The target is a PAS domain-containing protein from Gammaproteobacteria, possibly just one domain of it. The site is a face of β-strands with neighboring helices and loops, and the binder is a helical minibinder of 63 residues.

Target sequence: LSTLAQNIPTRLPQLPGEMGQISQSVNNLAQALRETRTLNDLIIENAADGVIAIDRQGDVTTMNPAAEVITGYQRHELVGQRYSMLFDNSQFYSPVLDTLEHGTEHVALEISFPGRDRTIELSVTTSRIHNTHGEMIGALVIFSDLTARKETQRRMAQAERLATLGELMAGVAHEVRNPLTA

Starting binder: MSELERLSARYKERRANFGKLNEQEPPDDPEDRERFEAELERKHEEKDFALRRFVEAQIRAQQ

In silico complex, binder last:
Amino acid sequence: LSTLAQNIPTRLPQLPGEMGQISQSVNNLAQALRETRTLNDLIIENAADGVIAIDRQGDVTTMNPAAEVITGYQRHELVGQRYSMLFDNSQFYSPVLDTLEHGTEHVALEISFPGRDRTIELSVTTSRIHNTHGEMIGALVIFSDLTARKETQRRMAQAERLATLGELMAGVAHEVRNPLTA
Amino acid sequence: MSELERLSARYKERRANFGKLNEQEPPDDPEDRERFEAELERKHEEKDFALRRFVEAQIRAQQ
């Protein structure tokens, strides 16, 4: 196996004596660094909303677990890849790419996103990312899956239509029953 | 990290505010439902803004 610099995560072999103590200390430091990165990601990873960040070239740099669940893509498929490849075969205009290229910031914009397996209704919020020197280093999209809310809205709208129809039918039945007898 | 801690707490607060409203059944009356959904959208935007600020700060801290 290769060194820590060539493979992430890489482990040094367990060695006896003082060299074993040094190897274990390097492995413990590497594990602590990975765990610190994981702990810093826990707030993003426990977010119910999807988070994707892209760099200035449009390559994916960050993707949280909610984004994986919502879009159907796994982090390892996308990190380091060009974000636009997700929709090369569609007429989809990406809000985060628009934000990257033009500086337009979207807030809770409702879109139909071409997910891996199906189209997904999303609310998306986008912004450019700047470093501490004010330089733009990429763009961020935060999104939530609207499927459950849209289903509730659709169900209530249908119930309202049926209730209206029922009132109209009752009115028609009343008019028919009211006598034009004899 | 005081900034990250403040932004994290702000996000959790806004997320909780949105979650409480989002768990409620929408009203049956169309006018009441319109107001409910406008408030839900406002809370959603506040949550998104807080999350965005937190993520931006976290990315900056890792530069």

However plausible they seem, the structures and binding effects here are all computed, not measured. Each mutant makes one replacement in the template, meaning the best design so far.

## Binder Arg52

Consider arginine 52 to valine. Does it raise, lower, or preserve predicted binding? It raises it greatly. On the binder's second helix, arginine forms a salt bridge with target Glu105 and lies against Ser127 and Ile142. Valine gives up the bridge and nestles against target Leu140 and Ile142, suggesting that this spot prefers a compact nonpolar group. Val52 joins the template.

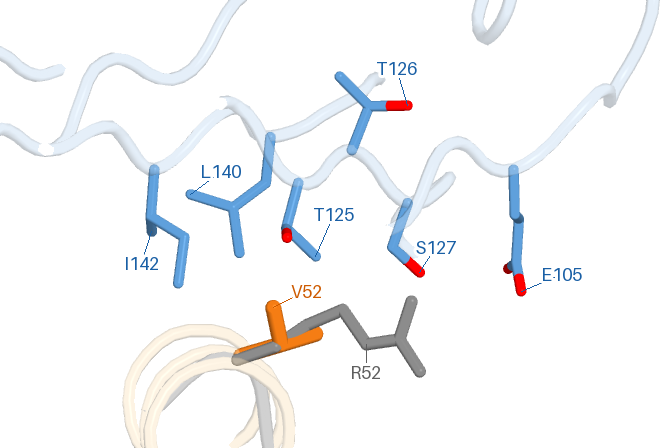
Arginine 52 to valine near target Glu105, Leu140 and Ile142, with the old side chain gray, the new one orange and target residues blue. Dashes in these pictures mark polar contacts in a single prediction; the text goes by what most predictions agree on, which may be fewer bonds.

## Binder Val52

Would valine 52 to asparagine tighten or loosen the modelled grip? Loosen it, by a lot. Asparagine meets target Thr125 and Ile142 and hydrogen-bonds to Ser127, but leaves Leu140, while binder Asp48 parts from target Thr125. A polar amide seems a poor substitute for hydrophobic packing, and valine stays.

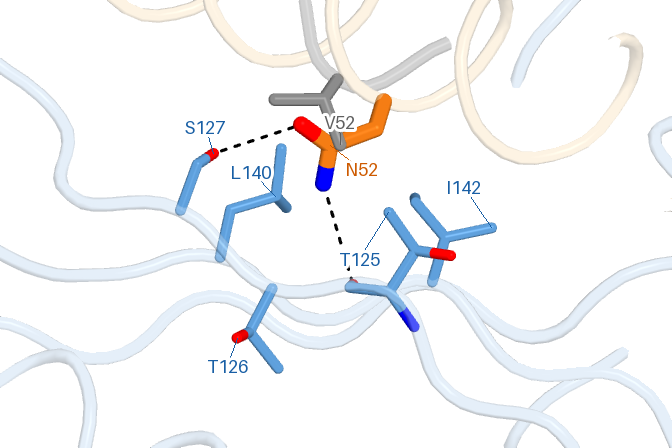
Valine 52 to asparagine, with target Thr125, Ser127, Leu140 and Ile142.

## Binder Lys47

Is the lysine 47 to methionine mutant predicted to bind more tightly than the template? No, it is essentially unchanged. Lysine, on the second helix, forms a salt bridge with target Asp49, which methionine only grazes. Binder His44 gains a hydrogen bond to that aspartate, perhaps offsetting the loss. The template keeps lysine.

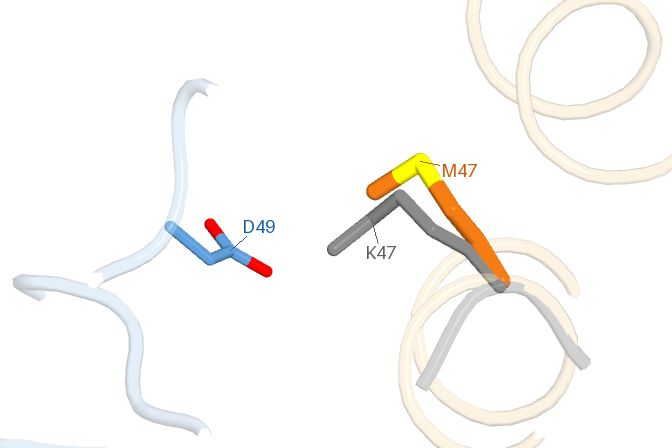
Lysine 47 to methionine, with target Asp49.

## Binder His44

A quick question: does histidine 44 to asparagine improve computed binding? No, it makes it worse. Histidine reaches from the second helix to hydrogen-bond with target Ser144, whereas asparagine merely brushes target Ala108 and Ser123. The shorter side chain probably cannot span the gap, and histidine remains.

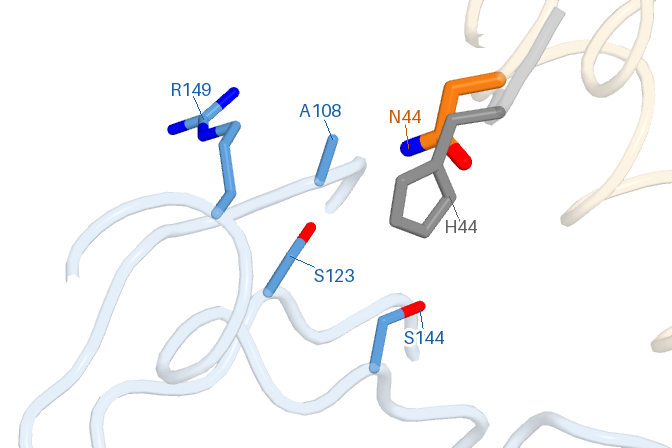
Histidine 44 to asparagine, with target Ala108, Ser123 and Ser144.

## Binder Ile59

Is the isoleucine 59 to glutamate mutant going to bind worse? Yes, far worse, by prediction. Isoleucine, late in the second helix, rests against target Ile129. The mutant cannot be placed reliably, so its contacts are unknown, though a charge beside that nonpolar residue would plausibly be costly. Isoleucine stays.

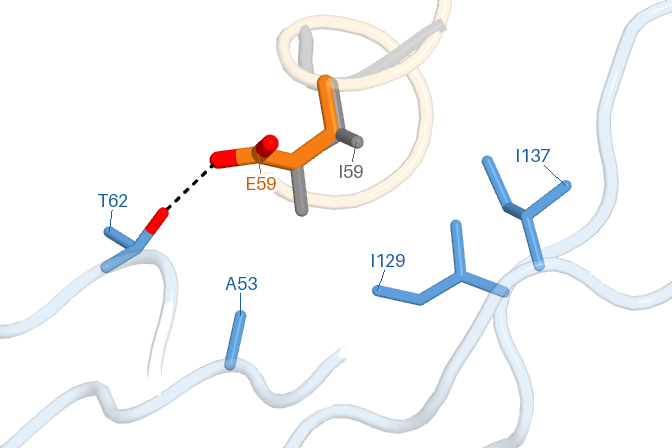
Isoleucine 59 to glutamate, with target Ala53, Ile129 and Ile137.

## Binder Glu5

Is glutamate 5 to serine expected to enhance or reduce affinity? Neither. This position on the first helix makes no lasting contact with the target before or after, which probably explains the indifference. The template is unchanged.

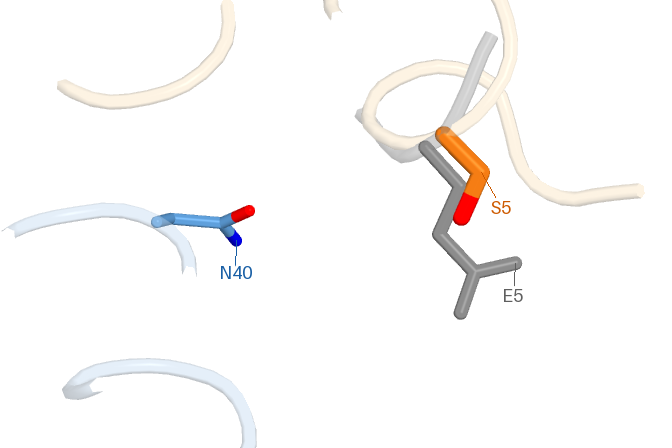
Glutamate 5 to serine, with target Asn40.

## Binder Asp48

Consider aspartate 48 to asparagine. Does predicted binding rise, fall, or hold? It holds. On the second helix, aspartate hydrogen-bonds to target Thr125 and touches Ile142, but sits near the like charge of target Asp49. Asparagine removes that repulsion and bonds to target Ser144 instead. The gains and losses may cancel, and the replacement is not kept.

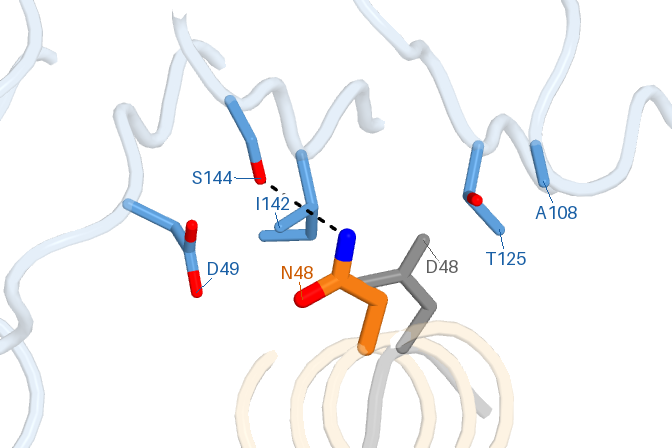
Aspartate 48 to asparagine, with target Asp49, Thr125, Ile142 and Ser144.

## Binder Lys47 again

Does the lysine 47 to arginine mutant bind more tightly than the template? No, its predicted binding is much weaker. Arginine retains the salt bridge to target Asp49 and adds a hydrogen bond to target Ser144, so the contacts do not explain the drop. Lysine stays.

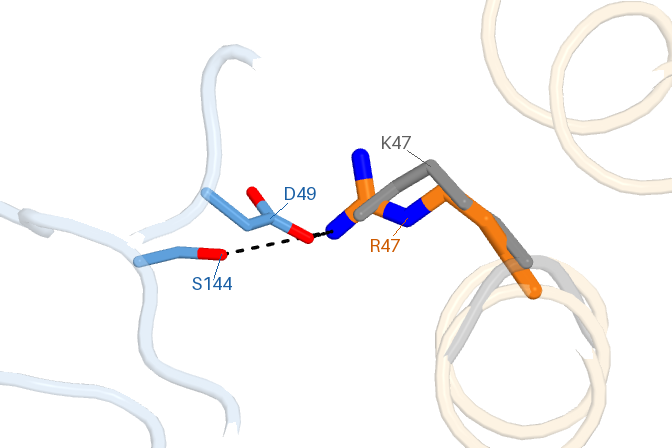
Lysine 47 to arginine, with target Asp49 and Ser144.

## Binder Ser8

Would serine 8 to aspartate tighten or loosen the modelled grip? Neither, likely. Serine, on the first helix, only skims target Ile43, and aspartate finds no steady partner. There seems little to lose here, and the template stands.

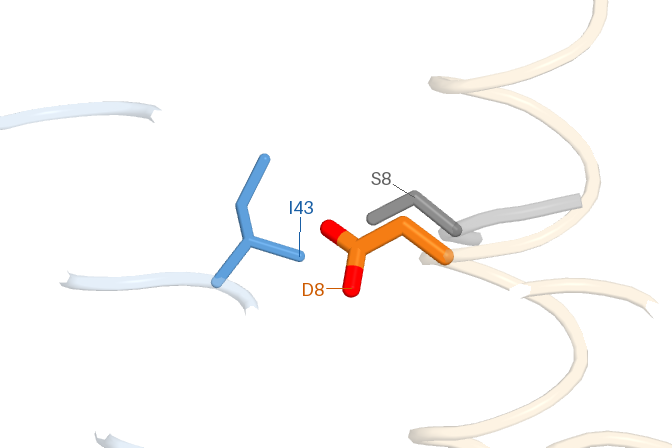
Serine 8 to aspartate, with target Ile43.

## Binder Leu40

Does leucine 40 to arginine make the binder hold the target better? No, computed binding stays about the same. This second-helix leucine hardly reaches target Arg149, and arginine puts a like charge near it. Binder Arg33 also loses its bridge to target Glu160, and binder Ile59 its contact with target Ile129. These changes look unfavorable and leave the even outcome unexplained. Leucine remains.

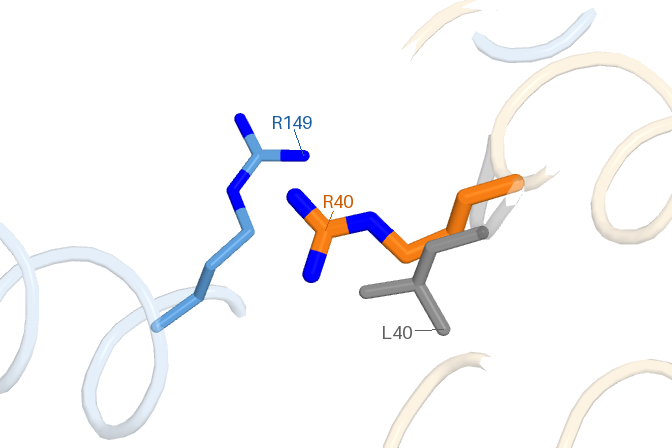
Leucine 40 to arginine, with target Arg149.

## Binder Arg15

Is the arginine 15 to isoleucine mutant going to bind worse? Yes, it is predicted to. Arginine, on the first helix, lightly touches target Asn46 and Ala47, while isoleucine has no persistent contact. Binder Asp48 also lets go of target Thr125, but that happens without penalty in the Met47 mutant, so the cause is uncertain. Arginine stays.

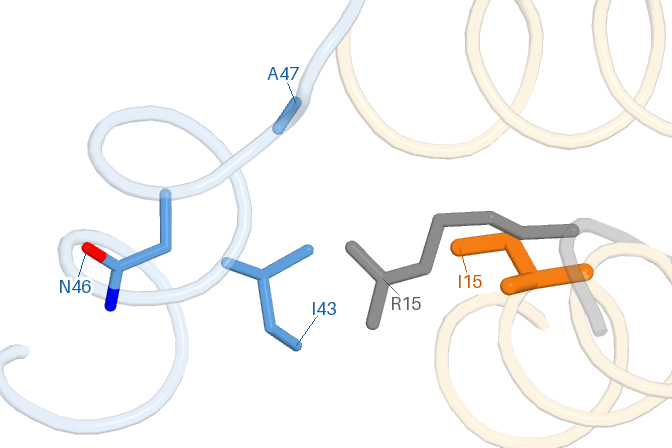
Arginine 15 to isoleucine, with target Ile43, Asn46 and Ala47.

## Binder Glu56

Should we expect glutamate 56 to alanine to enhance or reduce affinity? To reduce it. From the second helix, glutamate hydrogen-bonds to the backbone of target His130. Alanine cannot, and makes only glancing contact with target Ile129 and Leu140. Losing that polar anchor is a likely cause, although other contacts shift too. The template keeps glutamate.

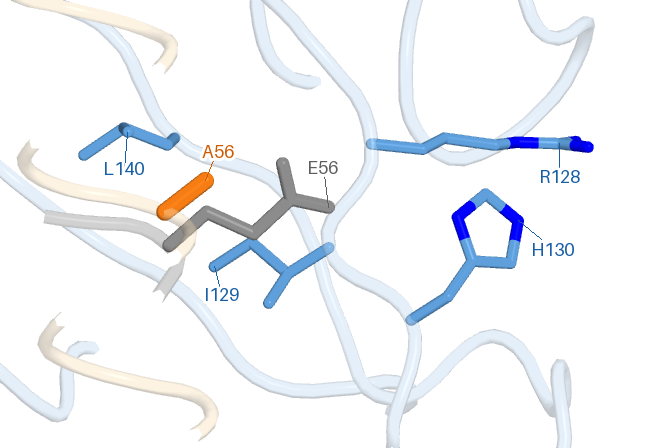
Glutamate 56 to alanine, with target Ile129, His130 and Leu140.

## Binder Phe49

Consider phenylalanine 49 to leucine. Does it raise, lower, or preserve predicted binding? It raises it. Both side chains lean from the second helix onto target Val107, and binder Arg60 gains contact with target Asn131. The smaller leucine may fit more comfortably, though the contacts do not settle why. Leu49 joins Val52 in the template.

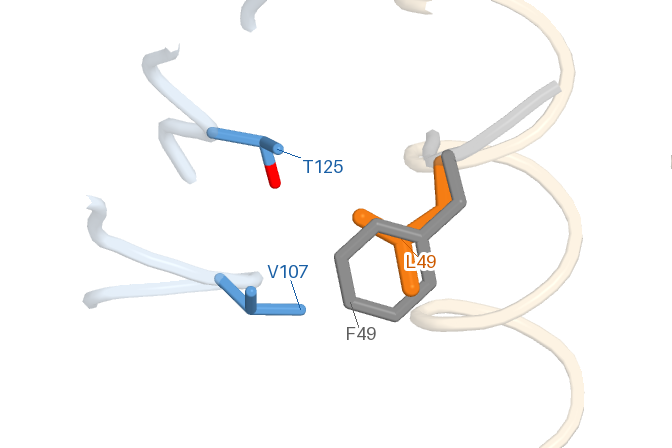
Phenylalanine 49 to leucine, with target Val107 and Thr125.

## Binder Asp48 again

Would aspartate 48 to methionine tighten or loosen the computed grip? Tighten it. Methionine gives up the hydrogen bond to target Thr125, removes the charge near target Asp49, and lies along target Ile142 and Phe143. Asparagine also removes the charge, without benefit on the earlier template, so nonpolar packing is the likelier source of the gain. Met48 is carried forward.

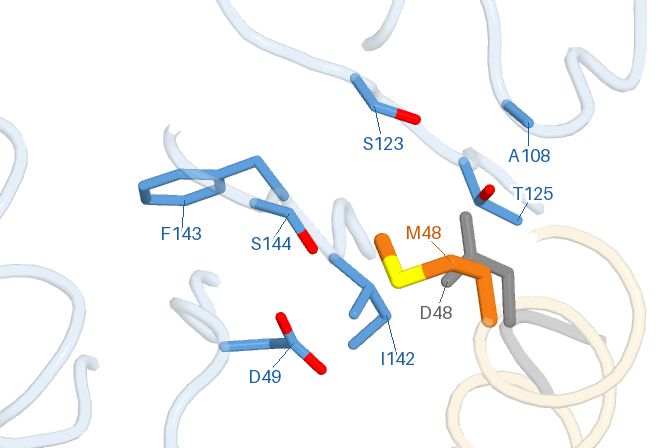
Aspartate 48 to methionine, with target Asp49, Thr125, Ile142 and Phe143.

## Binder His44 again

Does the histidine 44 to tyrosine mutant bind more tightly than the template? No, predicted binding is far weaker. In this template, histidine sits against target Ser123 and hydrogen-bonds to it. With tyrosine, no trustworthy arrangement of the complex emerges. Since the smaller asparagine also loses ground, the position may need histidine's particular size and bonding geometry.

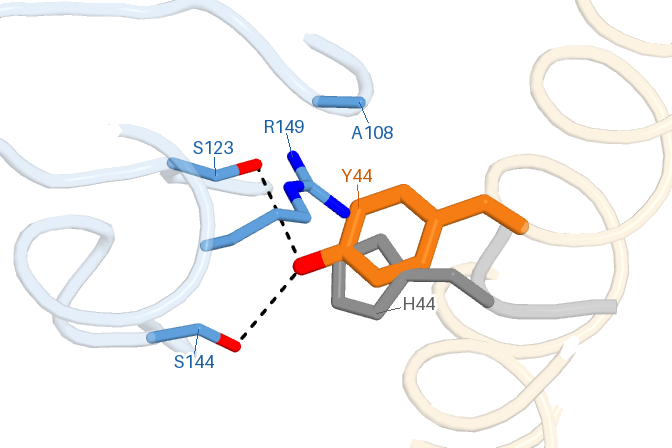
Histidine 44 to tyrosine, with target Ala108, Ser123, Ser144 and Arg149.

## What the target wants

The best design combines arginine 52 to valine, phenylalanine 49 to leucine and aspartate 48 to methionine, and is predicted to bind far better than the start.

Its sequence: MSELERLSARYKERRANFGKLNEQEPPDDPEDRERFEAELERKHEEKMLALVRFVEAQIRAQQ

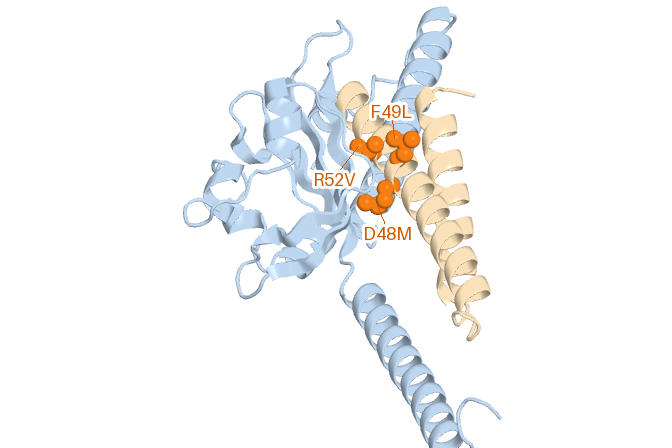
The final complex, with the target pale blue, the binder pale orange and the side chains that differ from the start as orange spheres.

The predictions favor a second helix that lays aliphatic side chains across the target's strands and nearby loops. Binder Met48, Leu51, Val52 and Val55 cover the patch around target Leu140 and Ile142, binder Ile59 meets target Ile129, and leucine is preferred to phenylalanine at binder position 49. Around this core they favor polar partners: binder His44 for target Ser123 or Ser144, and binder Glu56 for target Ser127 or the His130 backbone.

On the binder, the predictions argue against arginine or asparagine at 52, glutamate at 59, asparagine or tyrosine at 44, and alanine at 56. They also disfavor arginine at 47 and isoleucine at 15, for less evident reasons. Positions 5, 8 and 40 tolerate the replacements tried, as 47 does methionine. In the core, nonpolar fit appears to count for more than an extra salt bridge or hydrogen bond.